# Tuning a minibinder against a Pontibacter nucleotidyltransferase

The target is a nucleotidyltransferase from Pontibacter, or possibly one domain of it: MKAIFNDIVIAESERTVKVGGNHYFPSNEVNHQYLEESRTHTTQEGMGEASFYHVKVNGEVKLDAAWTYPNPEKKAEEVRSYIAFTDAVELKD

The starting design is a helical minibinder of 92 residues: SMRYPNYTENERKQVGRQLVEQAASAGESPYDFAKRKAGQLSSDREEAMEELYLYIEAVEEVVEELGDEELRETARIFLEAAREEAEERFGQ

Modelled complex:
């Protein structure tokens, strides 16, 4: 699976995990040069506290377009520190 | 301030436009959206203050160039709420 923003592949993995309708990429299979830390945090019941990233590629910015659970709830352990994307980022198989 | 100085003017304006568009489509008033958005910021006072002021600056940069009066009014309401939140939380 590939994650694409502004015509650039920002993540590519054969080991994504689907949870709650979202595809989660292993962190080491995401190109972190395109991610900038956001100070936005939300709590999702059953998942824990999400930390967000802005996605920035070649002068195009999308606020809070990626997220991760660095300390997930027990039932979400399989996606600890994995990265998911909003619909602003295109996913292709 | 420190976060958005690394962005170009075009990138900062993209941030401002996105915040206004989110406020317009949130399903709640732009005032309530801004208060909620500010409440989602880090519990660290300095980080939250820095990010909130960056939101204010980003929206200020675009308010007068928004092509739709409803969006301009949304931006003004967002700014009112965000500035009020900044004063309440940070004494500024």
């Amino acid at each position: 699976m590939k994650a694409i923003f502004n015509d650039i592949v920002i993540a590519e993995s054969e080991r994504t995990v689907k949870v709650g309708g979202n595809h989660y990429f292993p962190s080491n299979e995401v190109n972190h040069q395109y991610l900038e830390e956001s100070r936005t945090h939300t709590t999702q019941e059953g998942m824990g506290e999400a930390s967000f990233y802005h996605v920035k590629v070649n002068g195009e910015v999308k606020l809070d377009a990626a997220w991760t659970y660095p300390n997930p709830e027990k039932k979400a352990e399989e996606v600890r520190s994995y990265i998911a994307f909003t619909d602003a980022v295109e996913l292709k198989d | 301030s420190m976060r958005y100085p690394n962005y170009t003017e075009n990138e900062r304006k993209q941030v401002g436009r996105q915040l206004v568009e989110q406020a317009a489509s949130a399903g709640e008033s732009p005032y309530d959206f801004a208060k909620r958005k500010a409440g989602q910021l880090s519990s660290d006072r300095e980080e939250a203050m820095e990010e909130l002021y960056l939101y204010i600056e980003a929206v200020e940069e675009v308010v007068e160039e928004l092509g739709d009066e409803e969006l301009r009014e949304t931006a003004r309401i967002f700014l009112e709420a965000a500035r009020e939140e900044a004063e309440e939380r940070f004494g500024q």

The site covers two stretches of target strand and loop. One runs from E36 to T42 and includes the positively charged R39. The other runs from H54 to D64, offering backbone for hydrogen bonds and the hydrophobic V61 and L63.

Each trial changes the binder and is compared with the parent sequence, the best design up to that point. All structures and outcomes here are computed, and none has been checked by experiment.

## Trial 1: A81G

Binder A81 sits in helix 4, with no lasting target contact. What does removing its methyl group do?

Result: Predicted binding is essentially unchanged. Glycine makes no contact either, and the parent sequence stays.

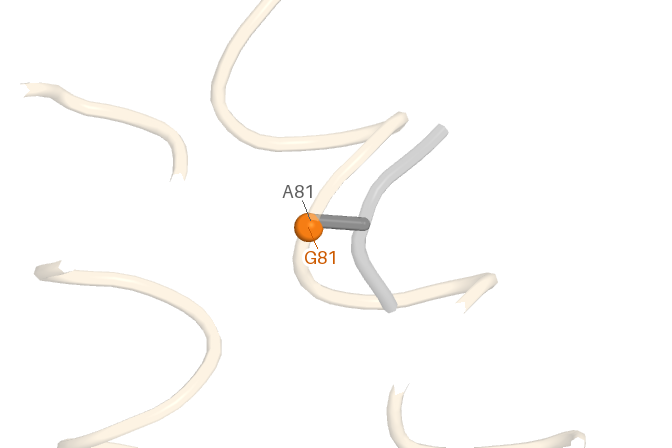
A81G, with no target residue near enough to draw; close-ups show old side chains in gray, new ones in orange and target residues in blue. In every panel, a dashed line is a polar contact in that particular model; the description keeps to bonds found in a majority of the models.

## Trial 2: Q18E/K37D/E47N

Q18 in helix 1 hydrogen-bonds to the backbone of target V61 and L63. K37 in helix 2 forms a salt bridge with target D64, and E47 in helix 3 with target R39. What happens when all three change charge?

Result: A large predicted loss, with no reliable binding pose. Glutamate lacks glutamine's hydrogen-bond donor, aspartate may repel target D64, and asparagine cannot form a salt bridge. Any of these could contribute.

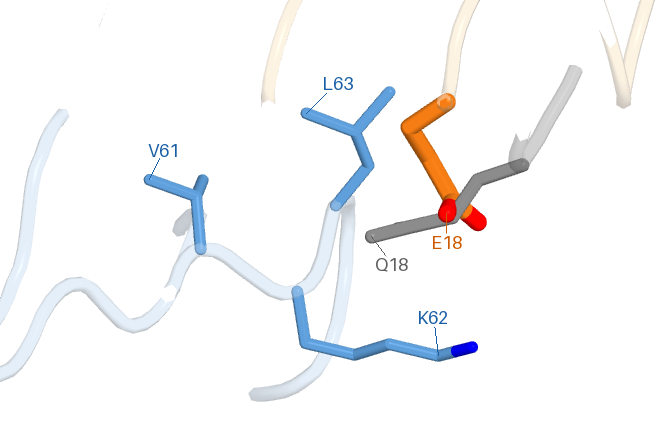
Q18E beside target V61, K62 and L63.

## Trial 3: L19K/Q22A/L41V

In helix 1, L19 rests against target L63, while Q22 has no steady contact. Loop residue L41 leans on target R39. How do a lysine and two smaller side chains fare?

Result: This is expected to be a much weaker binder. K19 still meets target L63, but V41 only grazes target R39. The pose shifts, breaking the binder's K37 salt bridge and Q40 contacts. A charge beside a hydrophobic patch is one plausible cause.

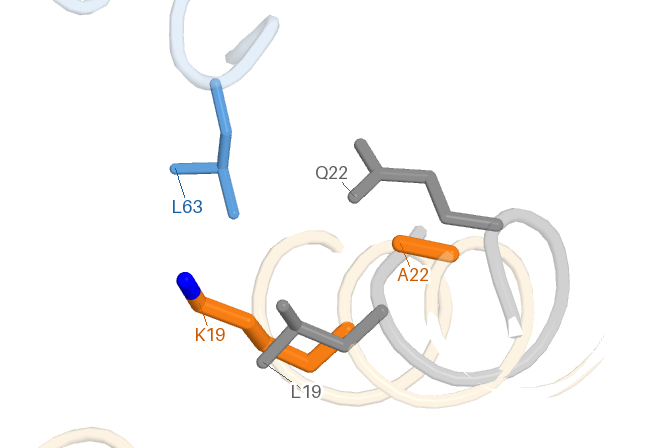
L19K and Q22A with target L63.

## Trial 4: Q40Y/I56L/E64R

Q40 in helix 2 shares a backbone hydrogen bond with target H41 and lies against target T42. Binder I56 and E64, in helix 3, have no steady target contact. What is the effect of changing all three?

Result: The combination is predicted to diminish binding. Y40 keeps the same contacts and the other two add none, so the contacts leave the loss unexplained.

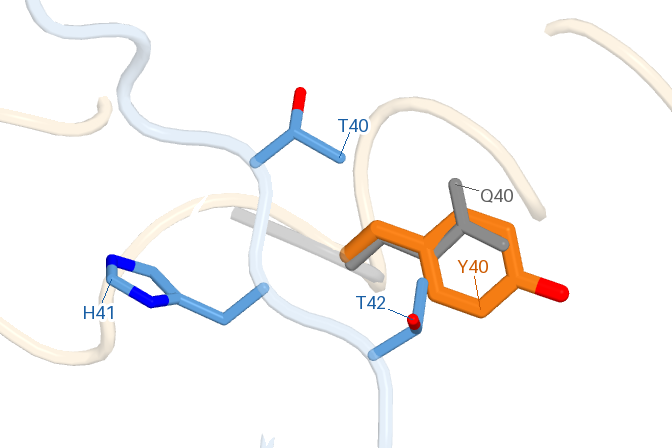
Q40Y beside target T40, H41 and T42.

## Trial 5: V15I/L41F/E47L

V15 in helix 1 touches target L63, while binder L41 and E47 both meet target R39. How does a more hydrophobic trio compare?

Result: Predicted binding is about the same, so the parent sequence stays. I15 now reaches target V61 too, F41 makes only glancing contact, and L47 still lies against target R39 without the salt bridge. Binder Y7 and Y55 lose their hydrogen bonds to target E36 and T40. Extra packing may offset the lost polar contacts.

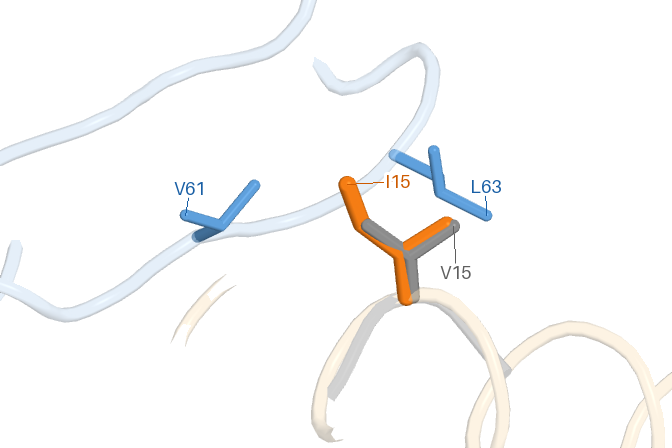
V15I beside target V61 and L63.

## Trial 6: V15I/Q18M/Q40L/E47D

Binder V15 and Q18 contact the target around L63, Q40 meets target H41 and T42, and E47 pairs with target R39. What if both glutamines turn hydrophobic, the valine grows and the acid shortens?

Result: Predicted binding is sharply reduced, and no dependable pose emerges. Methionine cannot reproduce Q18's hydrogen bonds, making it a suspect, though the substitutions cannot be separated.

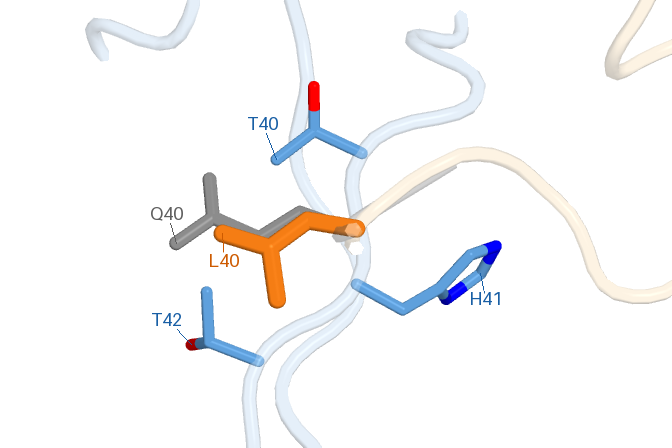
Q40L laid onto the parent's pose, with target T40, H41 and T42.

## Trial 7: N10Q/Q14M/V15I/Q40S

In helix 1, N10 brushes target G59, Q14 hydrogen-bonds to the backbone of target G59 and V61, and V15 touches target L63. Binder Q40 lies on target T42. Where do these four substitutions lead?

Result: The variant ranks worse. M14 trades hydrogen bonds for packing on target G59 and E60, Q10 loses touch, and I15 again reaches target V61. S40 keeps its backbone bond but leaves target T42, and binder Y7 loses some contacts. The missing hydrogen bonds may outweigh the new packing.

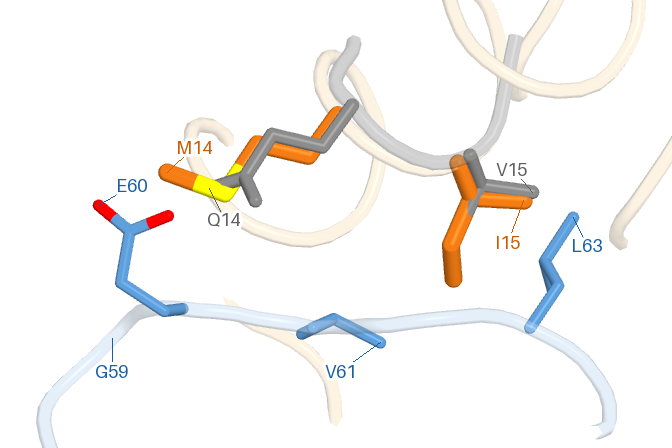
Q14M and V15I with target G59, E60, V61 and L63.

## Trial 8: Y7Q/E11N/Q18N

Loop residue Y7 hydrogen-bonds to target E36 and packs against target E36, K56 and V61. E11 in helix 1 forms a salt bridge with target K56, and binder Q18 binds the target's backbone. Can smaller amides fill these roles?

Result: A large predicted loss, without a trustworthy pose. Removing a ring, a charge and some reach together probably undermines this side of the interface.

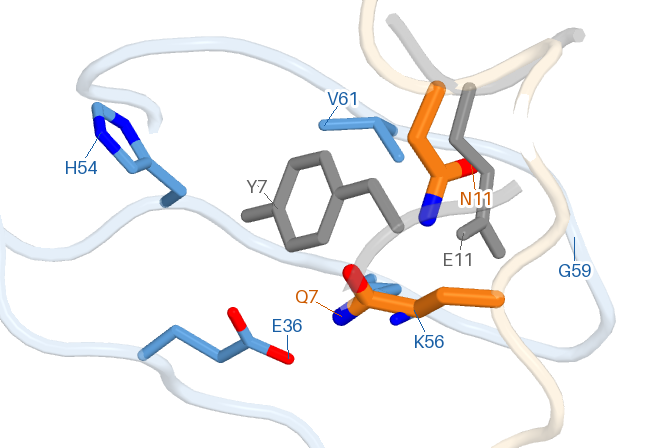
Y7Q and E11N laid onto the parent's pose, with target E36, H54, K56, G59 and V61.

## Trial 9: R3H

R3, in the binder's opening loop, lies near the like charge of target R39. Does a mostly neutral histidine make a difference?

Result: Predicted binding holds about level, and R3 is retained. H3 has no steady target contact, which suggests that the repulsion costs little.

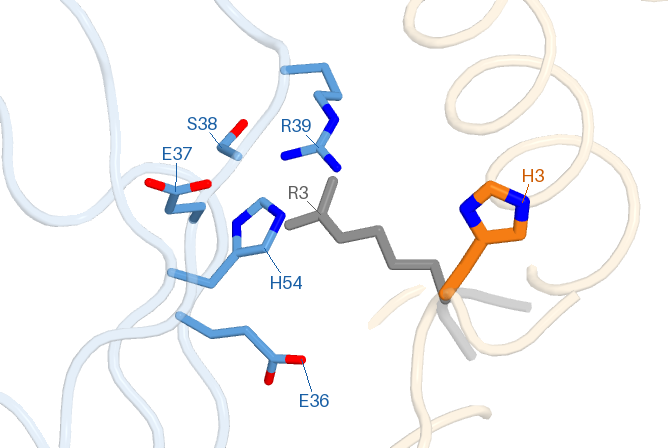
R3H with target E36, E37, S38, R39 and H54.

## Trial 10: Y7E/S42E/E51L

Binder Y7 contacts target E36, K56 and V61. Loop residue S42 shares a backbone hydrogen bond with target R39, and E51 in helix 3 rests against that arginine. What do two new acids and a leucine do?

Result: The design ranks far worse, and its pose is uncertain. E7 would replace an aromatic ring with a negative charge beside target E36, a likely penalty, though the other substitutions may share the blame.

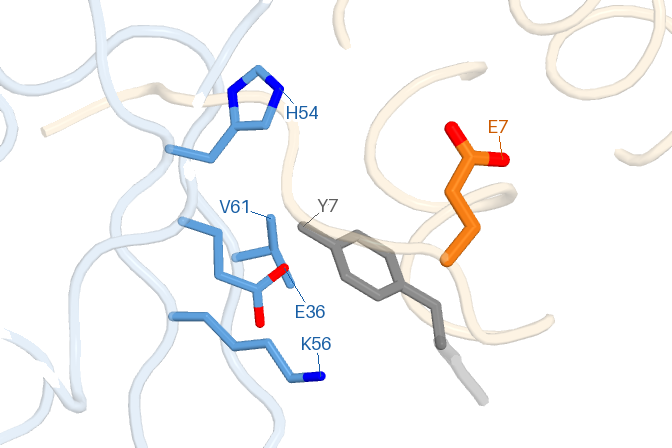
Y7E laid onto the parent's pose, with target E36, H54, K56 and V61.

## Trial 11: Q22I/L41N/E51W

Binder Q22 has no steady contact, while L41 and E51 both press against target R39. How does the interface respond to isoleucine, asparagine and tryptophan?

Result: A much weaker binder is expected, with no reliable pose. Tryptophan may crowd the site, or losing the acid near target R39 may matter, as E51L could also suggest. Neither substitution is tried alone.

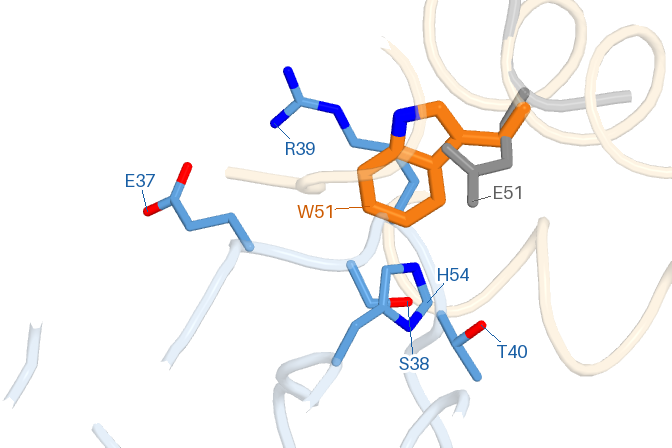
E51W laid onto the parent's pose, with target E37, S38, R39, T40 and H54.

## Trial 12: A58G

Binder A58 lies in helix 3, without steady target contact. What does glycine do here?

Result: A58G is predicted to boost binding and joins the parent sequence. G58 makes no target contact, and binder E11 even loses its packing against target K56, so the contacts do not explain the gain. Removing the methyl group might let the helices settle differently.

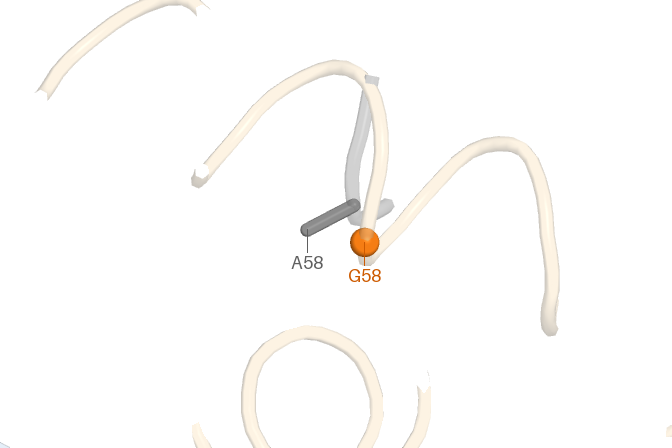
A58G, with no target residue near enough to draw.

## Trial 13: Y4S/K37R/G39A

Loop residue Y4 skims target R39. In helix 2, binder K37 pairs with target D64, and G39 has no steady contact. How do serine, arginine and alanine compare?

Result: A predicted gain, and all three substitutions carry forward. R37 keeps the salt bridge, while S4 and A39 make no steady contact. Binder N10 gains a hydrogen bond to the backbone of target G59 and E51 reaches target S38, though L41 loosens from target R39. Arginine's broad charged group may suit the aspartate, and alanine may steady the helix, but neither effect is isolated.

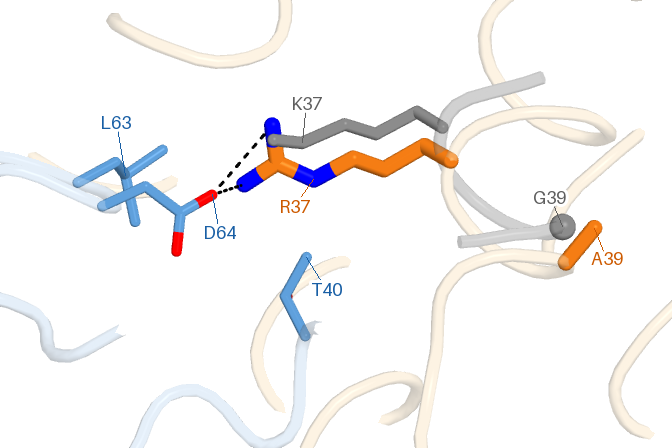
K37R and G39A with target T40, L63 and D64.

## Trial 14: L41E/E47Y/E50D

Binder L41 now only brushes target residues 38 to 41. In helix 3, E47 forms a salt bridge with target R39 and E50 grazes it. What does rearranging the acids here do?

Result: Predicted binding is reduced. Y47 turns to target E37, packing against it and hydrogen-bonding to its backbone. E41 makes only faint contact, and D50 none that lasts. Despite some new contacts elsewhere, binder N6 and Y7 let go of target E36. That may matter alongside the lost salt bridge, whose removal in trial 5 brought no net change.

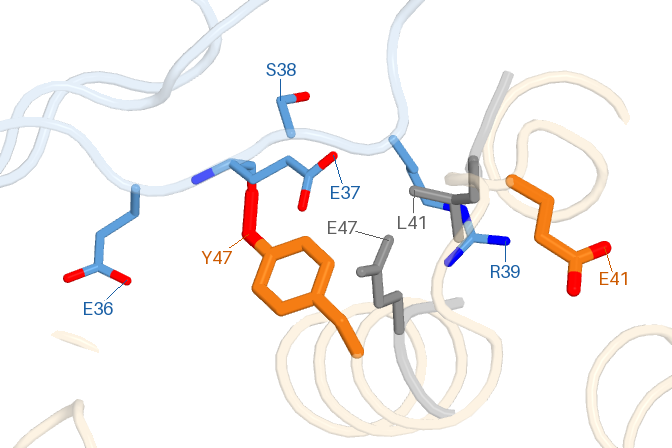
E47Y and L41E with target E36, E37, S38 and R39, the old binder laid onto the new pose.

## Trial 15: Y7H

In the current parent sequence, Y7 packs against target E36 and K56. Can a smaller ring do the same work?

Result: This single substitution brings a large predicted loss. H7 touches and hydrogen-bonds to target E36 but no longer packs on target K56. Binder L41 returns to target R39, while N6 loses its bonds to target E36 and K56. Tyrosine's larger ring probably helps hold this loop in place.

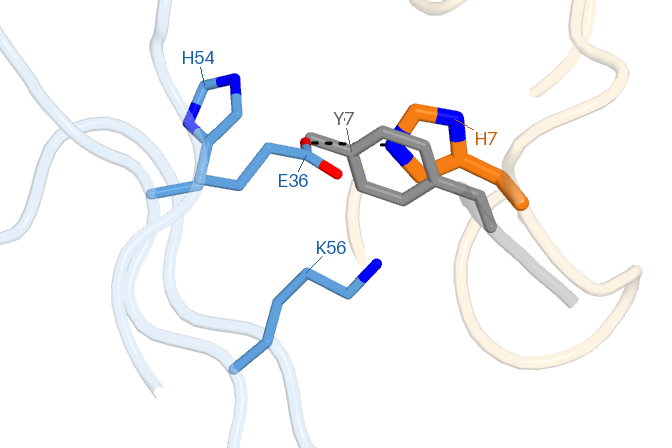
Y7H beside target E36, H54 and K56.

## Trial 16: S25E/S43D/E57D/R76E

Binder S25 in helix 1, S43 in a loop, E57 in helix 3 and R76 in helix 4 all lack steady target contacts. What follows from making the binder more acidic at these positions?

Result: Predicted binding is improved, and all four are kept. None of the new residues makes a steady contact, so any benefit is presumably indirect, through long-range charge or the binder's own fold.

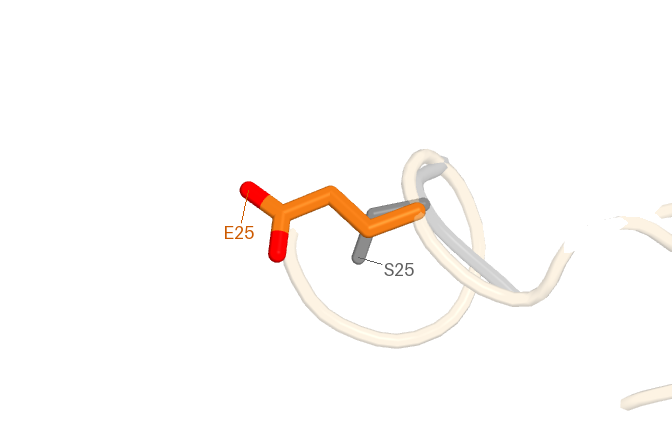
S25E, with no target residue near enough to draw.

## The best design

The overall best combines A58G, Y4S/K37R/G39A and S25E/S43D/E57D/R76E. It ranks far better than the start, with a confidently predicted interface.

Its sequence is: SMRSPNYTENERKQVGRQLVEQAAEAGESPYDFAKRRAAQLSDDREEAMEELYLYIDGVEEVVEELGDEELRETAEIFLEAAREEAEERFGQ

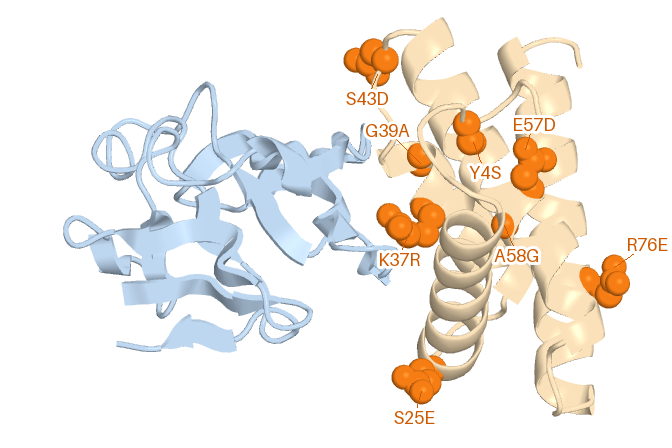
The final complex, with the target in pale blue, the binder in pale orange and side chains that differ from the start as orange spheres.

## What this target wants

The predictions favor tyrosine at binder position 7, spanning target E36 and K56, with N6 hydrogen-bonding alongside. Along helix 1, they favor amides at N10, Q14 and Q18 for bonding to the target's backbone, an acid at E11 for target K56, and hydrophobic V15 and L19 against target L63.

Further along, the favored binder offers a positive side chain at 37 to target D64, and backbone hydrogen bonds from Q40 and S42 to target H41 and R39. Its acids E47, E50 and E51 gather around target R39, while Y55 hydrogen-bonds to target T40.

The clearest thing to avoid is shrinking Y7. Replacing binder Q14, Q18, L19, Q40 or E51, or reversing the charge at 37, also accompanies predicted losses, though only in combined trials. The predicted gains all come from preserving the main contacts while changing residues mostly outside the interface.